Interviewer: The starting design is an antibody Fv against the HARP domain of bovine SWI/SNF-related matrix-associated actin-dependent regulator of chromatin subfamily A-like protein 1.

Target: VVGSQQGRCIRNGERFQVKIGYNEALIAVFKSLPSRSYDPATKTWNFSMTDYGPLMKAAQRLPGITLQPLE

Starting design: VH: EVQLVQSGAEVKKPGASVKVSCKASGYTLTDYSMHWVRQAPGQGLEWIGYIDPAYGKTTYRRKFQGRVTMTADTSTSTVYMELSSLRSEDTAVYYCAREDGDLNAFDYWGQGTLVTVSS VL: DVQVTQSPSSLSASVGDRVTITCRSSQSSLFGFLKNTASWYLHKPGKAPQLLIYETSKRASGVPDRFSGSGSGTDFTLTISSLQPEDFATYYCQQDHVNRYTFGQGTKVEIK

Predicted starting complex, target first:
Amino acid sequence: VVGSQQGRCIRNGERFQVKIGYNEALIAVFKSLPSRSYDPATKTWNFSMTDYGPLMKAAQRLPGITLQPLE
Amino acid sequence: EVQLVQSGAEVKKPGASVKVSCKASGYTLTDYSMHWVRQAPGQGLEWIGYIDPAYGKTTYRRKFQGRVTMTADTSTSTVYMELSSLRSEDTAVYYCAREDGDLNAFDYWGQGTLVTVSS
Amino acid sequence: DVQVTQSPSSLSASVGDRVTITCRSSQSSLFGFLKNTASWYLHKPGKAPQLLIYETSKRASGVPDRFSGSGSGTDFTLTISSLQPEDFATYYCQQDHVNRYTFGQGTKVEIK
Repeated sequence: VVGSQQGRCIRNGERFQVKIGYNEALIAVFKSLPSRSYDPATKTWNFSMTDYGPLMKAAQRLPGITLQPLE
Repeated sequence: EVQLVQSGAEVKKPGASVKVSCKASGYTLTDYSMHWVRQAPGQGLEWIGYIDPAYGKTTYRRKFQGRVTMTADTSTSTVYMELSSLRSEDTAVYYCAREDGDLNAFDYWGQGTLVTVSS
Repeated sequence: DVQVTQSPSSLSASVGDRVTITCRSSQSSLFGFLKNTASWYLHKPGKAPQLLIYETSKRASGVPDRFSGSGSGTDFTLTISSLQPEDFATYYCQQDHVNRYTFGQGTKVEIK
């Protein structure tokens, strides 16, 4: 897809983080997830694995972004 | 501790602009978004918009689009809100408020700045 | 534009009463499978607003446990289980819809 912003998920134990540049719509998704946590030092969001499904489902519906899934 | 200190009261005529400052201390300005909220006399709280100082990204409520500009000066830890083409209904107390991303809520507020627009 | 309506607009109650305030938005979240949340603020004349509840039901630091929040979808509730004299204030709910924030019109709580 032309103009797609690329990001990826990285798992650390029972949590995962999303590495992507600034995206207003995706931040709105992050803020809607109950396990969200924002790290200001790294400007990254992390979540409990229980939010992985809902997060990926929402991200797939956003135009102009692609999140590489966990392996 | 975290403090948000705003500039002093302003009196303006219709058609003028006003620029309100909000100086942050006790935290790193670029770690949090800064919102502006106003309260006109006898009215409730009204959200205006925010700036993310780390990226310089702004989002404004639709009714203010085109009249409001928010900027940040990280060297002085200060956020500014400028409202142009002032009308009498813009008379209000203007607050800056810090958003904590973990809370998705405004945890610290400035003391407020009264802006009076009168002919 | 999203509208957020609080009910009631004002109320009078006695110390010790249970007070309930509701908050309803005109629009659901960006995606129906994601949950909306609300936050609640207390505002007294001459002072800045104070955060009471975030993420629908979580109390902010230092907020007494007589304050509780609940709700889902477009409908949210703030409850004060036993009203105290210092709780005389105007209460505002706030909902976020795609990084745009809307306050309810406020509920003025007066103590009889």

How does it sit?

Designer: Every structure and binding effect here is computed, and none is measured. HC and LC mark the binder's heavy and light chains, each numbered sequentially.

HC CDR2 rests against target Tyr22 and Lys43, while HC CDR3 hydrogen-bonds to target Arg36 and Tyr38. LC CDR1 covers a patch including target Val29, Ala58 and Leu62. Both chains make polar contacts with target Glu24 and Lys31.

Interviewer: Does LC p.Phe31Leu give better affinity than the starting design has?

Designer: No, poorer predicted affinity. This CDR1 phenylalanine lies against target Val29, Ala58, Arg61 and Leu62. With leucine, no reliable binding arrangement emerges, so I can only infer that the patch needs the broader ring.

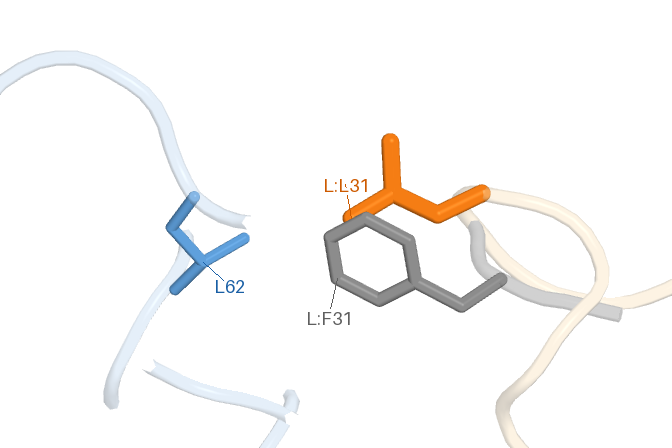
LC p.Phe31Leu is shown near target Leu62, with the old binder overlaid on the new pose, the old side chain gray, the new orange and target residues blue. Only one of the repeated predictions is pictured each time, with dashes for its possible hydrogen bonds; the discussion ignores those that don't recur across predictions.

Interviewer: Is HC p.Asp52Leu bad news for binding?

Designer: Yes, predicted binding suffers. The CDR2 aspartate touches target Tyr22. Leucine is similar in size and nonpolar, but its placement is too uncertain to explain the loss.

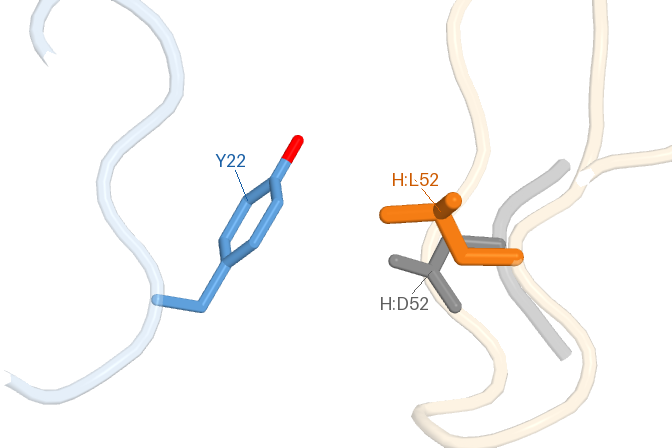
HC p.Asp52Leu is shown with target Tyr22.

Interviewer: How would you classify HC p.Lys57Ile?

Designer: Affinity-reducing, by prediction. This CDR2 lysine also leans on target Tyr22. A shorter, branched side chain may fit that ring less well, though the variant has no dependable pose to confirm it.

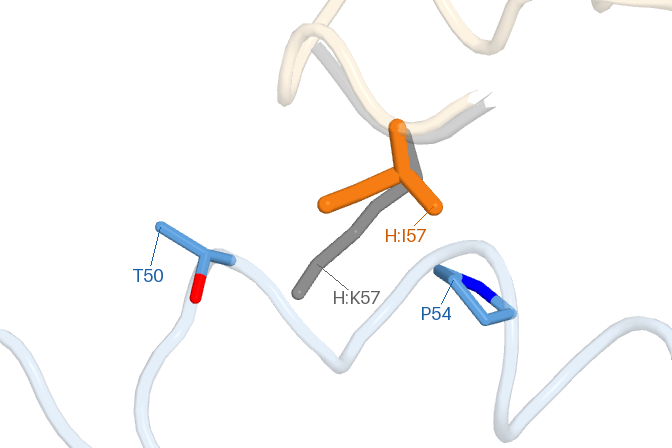
HC p.Lys57Ile is shown with target Thr50 and Pro54, the old binder overlaid on the new pose.

Interviewer: Does HC p.Thr59Arg improve affinity?

Designer: No, predicted affinity is about equal. In CDR2, a hydrogen bond to target Glu24 becomes a salt bridge, but LC Arg100 loses its own bridge to that glutamate. The exchange may cancel out, and threonine stays.

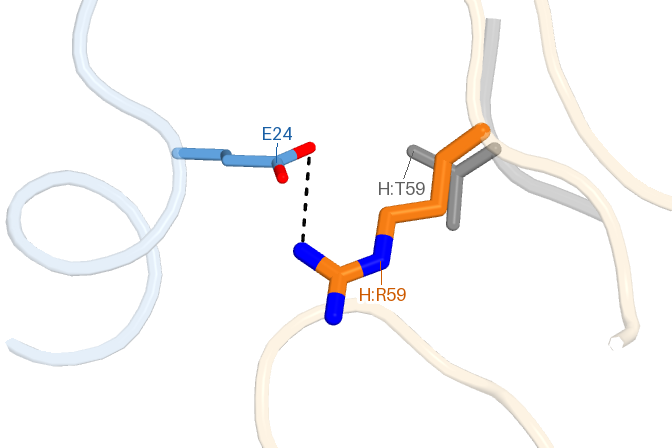
HC p.Thr59Arg is shown with target Glu24.

Interviewer: Does LC p.Asn99Tyr hurt binding?

Designer: Yes, modelled binding drops. The CDR3 asparagine touches target Ala28 and hydrogen-bonds to target Lys31 and the Glu24 backbone. Tyrosine may be too bulky for that polar network, but its pose is unresolved.

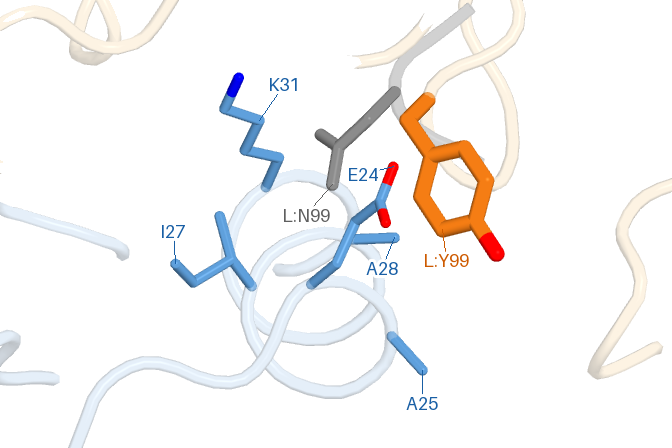
LC p.Asn99Tyr is shown with target Glu24, Ala28 and Lys31.

Interviewer: Is HC p.Asp102Tyr enhancing, reducing or neutral?

Designer: It is predicted to reduce affinity. This CDR3 aspartate hydrogen-bonds through its backbone to target Arg36, and also bonds to the backbone of target Tyr38. The variant cannot be placed reliably; perhaps a large ring disrupts that close approach.

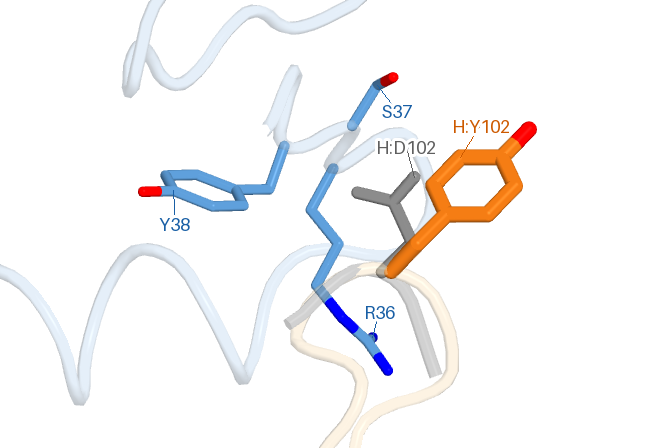
HC p.Asp102Tyr is shown with target Arg36, Ser37 and Tyr38.

Interviewer: Does LC p.Val98Leu beat the starting design?

Designer: No, computed affinity is about the same. Either side chain at this CDR3 position only grazes target Glu24 and Ala28, so the extra carbon seems to have little to do. The starting design remains the best design so far.

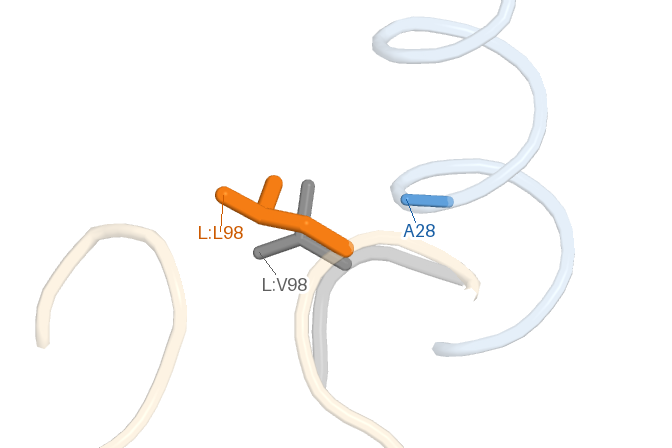
LC p.Val98Leu is shown with target Ala28.

Interviewer: Is HC p.Asp102Asn bad news?

Designer: No, good news: predicted binding rises. Asparagine keeps the hydrogen bonds to target Arg36 and Tyr38 and also settles against the latter. Elsewhere, HC Asp31 gains a salt bridge to target Lys43, and HC Tyr32 meets target Pro40. A neutral amide, able to donate hydrogen bonds, may suit this stretch of backbone better than a carboxylate. The change carries forward.

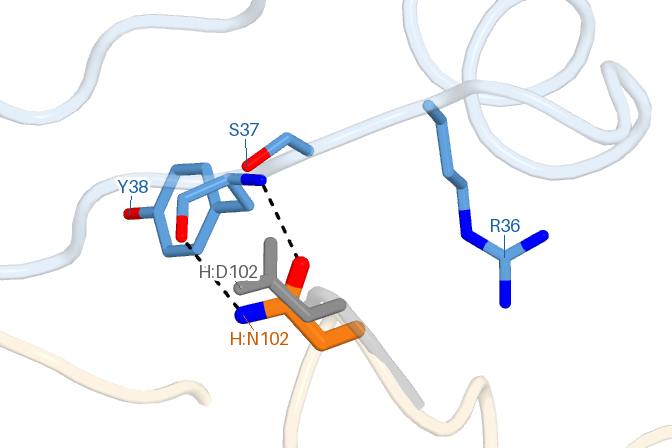
HC p.Asp102Asn is shown with target Arg36, Ser37 and Tyr38.

Interviewer: Where does LC p.Phe31Ile fall?

Designer: It reduces predicted affinity. Phenylalanine now reaches target Ala58, Arg61 and Leu62, whereas isoleucine retains only Leu62. Being hydrophobic is apparently not enough without the ring's reach.

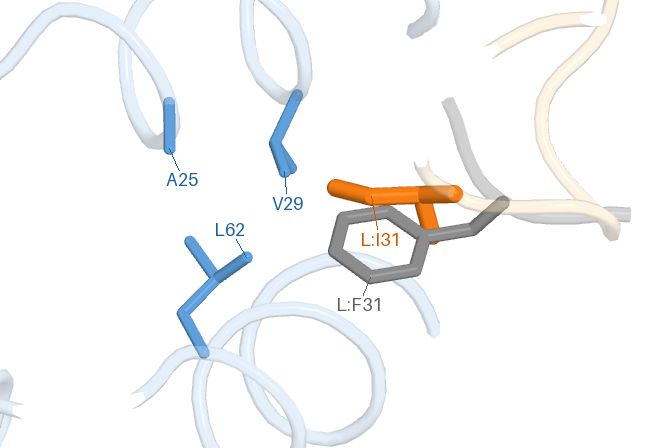
LC p.Phe31Ile is shown with target Ala25, Val29 and Leu62, the old binder overlaid on the new pose.

Interviewer: Does HC p.Asp31Leu bind better than the best design so far?

Designer: No, about equally in the prediction. This CDR1 position keeps touching target Pro40 but loses its salt bridge to target Lys43. HC Asp52 picks up that lysine, which may compensate. Aspartate stays.

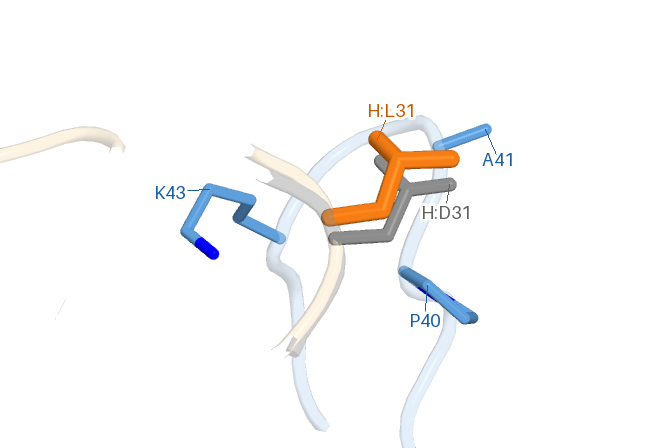
HC p.Asp31Leu is shown with target Pro40, Ala41 and Lys43.

Interviewer: Is LC p.Phe33Glu trouble for binding?

Designer: No, the prediction is neutral. The CDR1 ring lies across target Pro54, Lys57 and Ala58. Glutamate holds only the lysine but forms a salt bridge with it, plausibly offsetting the lost surface. The change is not kept.

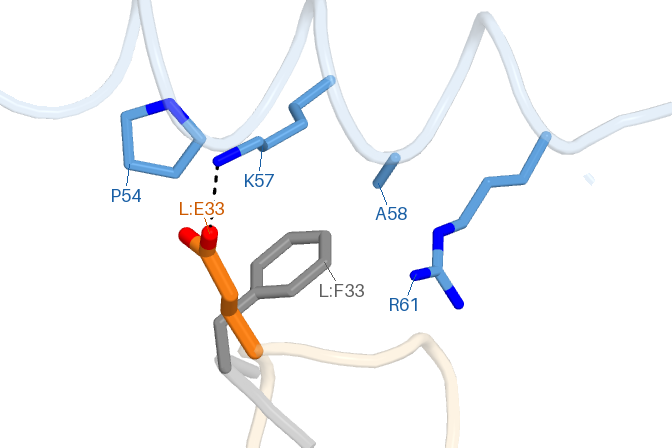
LC p.Phe33Glu is shown with target Pro54, Lys57, Ala58 and Arg61.

Interviewer: How do you classify LC p.Phe31Asp?

Designer: Probably affinity-reducing, though the prediction leaves some doubt. The ring's contacts with target Ala58, Arg61 and Leu62 vanish, and aspartate finds no lasting replacement. A short, charged group seems poorly matched to this patch, despite the arginine.

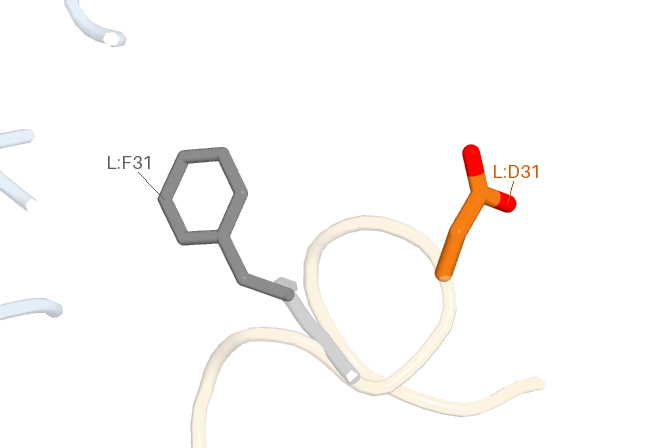
LC p.Phe31Asp is shown with the old binder overlaid on the new pose and no target residue close enough to draw.

Interviewer: Does LC p.His97Tyr give better affinity?

Designer: Yes, better predicted affinity. Neither residue at this CDR3 position makes a persistent contact with the target, so the contacts do not explain the gain. It joins HC Asn102 in the best design so far.

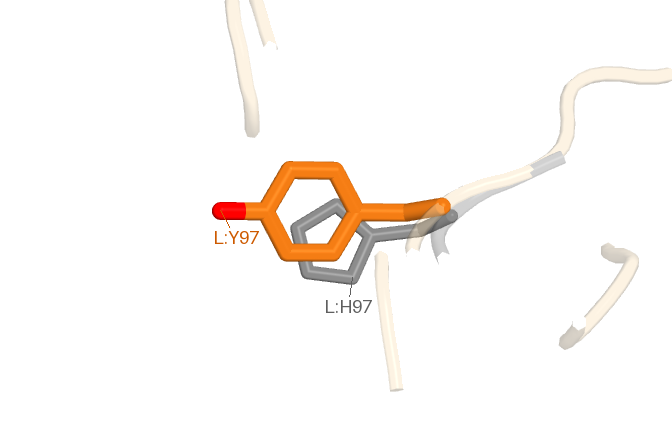
LC p.His97Tyr is shown with no target residue close enough to draw.

Interviewer: On that background, is LC p.Phe31Leu bad news?

Designer: Yes, computed binding suffers. Phenylalanine contacts target Ala58, Arg61 and Leu62, and its backbone hydrogen-bonds to that arginine. Leucine merely brushes target Ala25 and Leu62. As in the first step, the ring seems to matter.

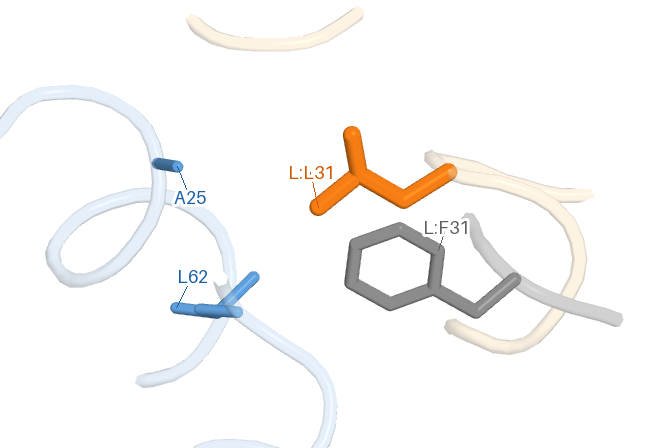
LC p.Phe31Leu is shown with target Ala25 and Leu62, the old binder overlaid on the new pose.

Interviewer: Which class fits LC p.Tyr101Ala?

Designer: Affinity-reducing, as modelled. This CDR3 tyrosine hydrogen-bonds to target Lys31, while alanine has no stable hold on the target. Losing that partner for the lysine is the likely cost.

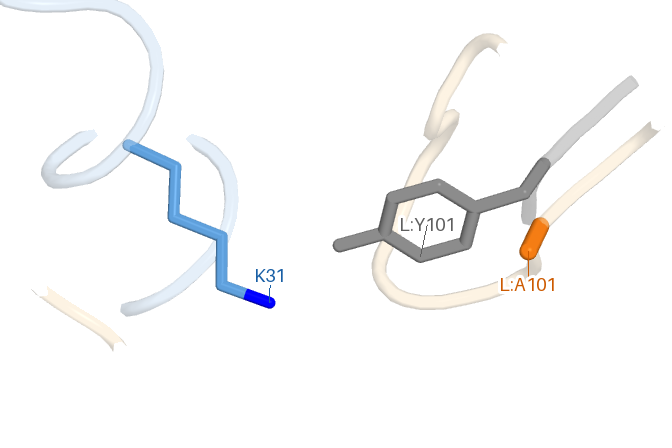
LC p.Tyr101Ala is shown with target Lys31.

Interviewer: Does HC p.Gly101Tyr improve on the best design so far?

Designer: Yes, predicted affinity is far better. The CDR3 glycine offers only a backbone hydrogen bond to target Arg36. Tyrosine keeps it and nestles against target Ile27, Lys31, Tyr38 and Trp45, probably covering nonpolar surface that glycine leaves open. New links from LC Asp96 to target Lys31 and from HC Tyr50 to target Glu24 may help. The change carries forward.

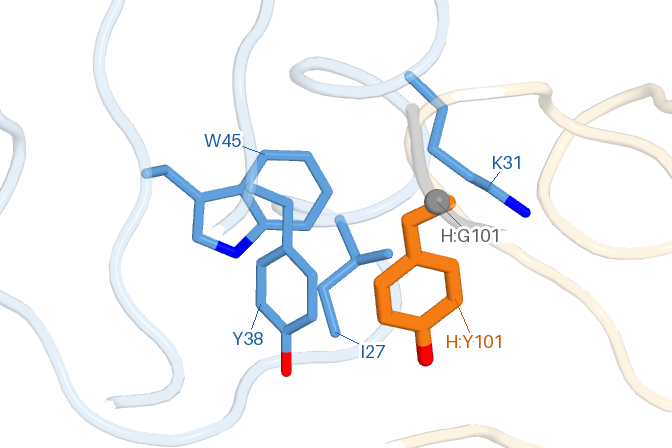
HC p.Gly101Tyr is shown with target Ile27, Lys31, Tyr38 and Trp45.

Interviewer: Does HC p.Tyr50Arg harm binding?

Designer: No, it is predicted to be neutral. This CDR2 position trades a hydrogen bond to target Glu24 for one to target Tyr22, apparently an even exchange. Tyrosine stays.

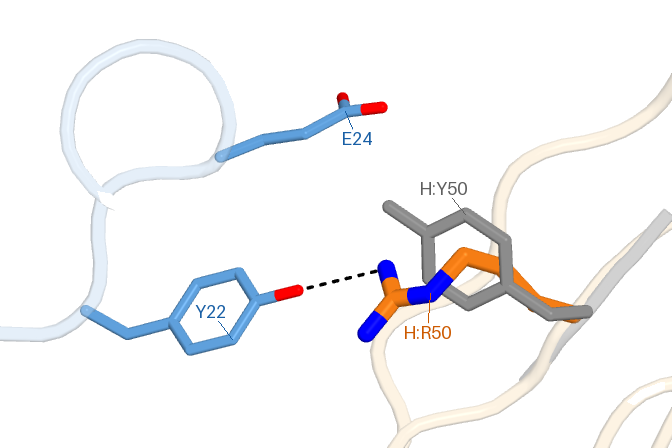
HC p.Tyr50Arg is shown with target Tyr22 and Glu24.

Interviewer: How would you classify HC p.Asn102Ser?

Designer: Affinity-reducing, by prediction. Serine preserves the hydrogen bonds to target Arg36 and Tyr38 but loses asparagine's snug contact with that tyrosine. This suggests that fit matters here alongside hydrogen bonding.

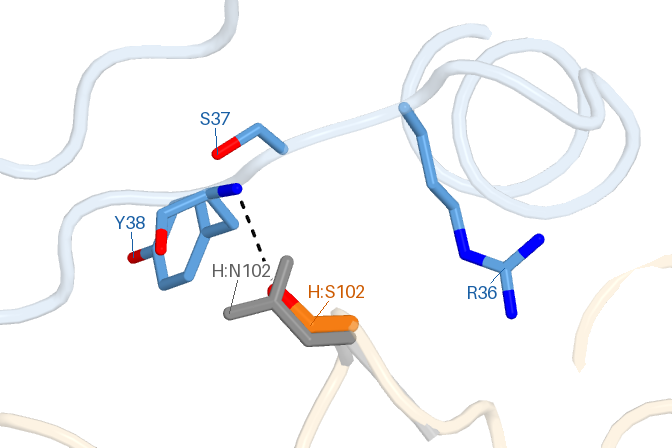
HC p.Asn102Ser is shown with target Arg36, Ser37 and Tyr38.

Interviewer: Which design comes out best overall?

Designer: The one carrying HC p.Asp102Asn, LC p.His97Tyr and HC p.Gly101Tyr. It is predicted to bind far better than the start, with a confidently modelled interface.

Its sequence is: VH: EVQLVQSGAEVKKPGASVKVSCKASGYTLTDYSMHWVRQAPGQGLEWIGYIDPAYGKTTYRRKFQGRVTMTADTSTSTVYMELSSLRSEDTAVYYCAREDYNLNAFDYWGQGTLVTVSS VL: DVQVTQSPSSLSASVGDRVTITCRSSQSSLFGFLKNTASWYLHKPGKAPQLLIYETSKRASGVPDRFSGSGSGTDFTLTISSLQPEDFATYYCQQDYVNRYTFGQGTKVEIK

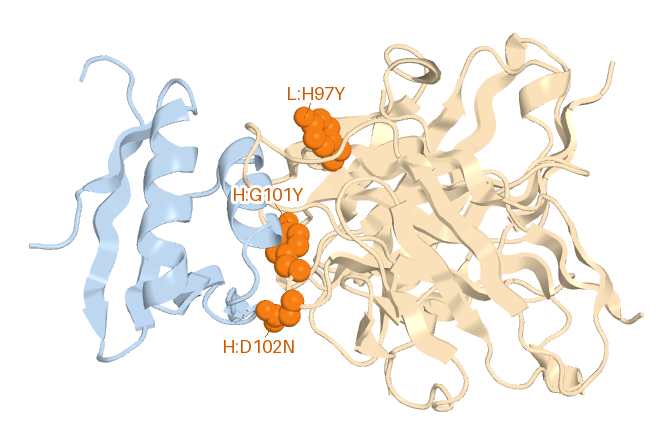
The whole final complex is shown with the target pale blue, the binder pale orange and side chains that differ from the start as orange spheres.

Interviewer: What does this target want from a binder?

Designer: The predictions favor aromatic rings on its nonpolar patches: tyrosine at HC 101 against target Ile27, Lys31, Tyr38 and Trp45, and phenylalanine at LC 31 against target Ala58, Arg61 and Leu62. At HC 102 they favor asparagine, which both hydrogen-bonds to target Tyr38 and fits against it. They also prefer tyrosine at LC 97, for no evident reason.

They favor keeping LC Asn99 and LC Tyr101 as polar partners for target Lys31, and HC Asp52 and HC Lys57 beside target Tyr22. Trading one contact for another at HC 31, 50 or 59, or at LC 33, brings no clear predicted gain.

They argue against smaller, nonaromatic residues at LC 31, tyrosine or serine at HC 102, extra bulk at LC 99, trimming LC Tyr101, and branched hydrophobic replacements at HC 52 and 57.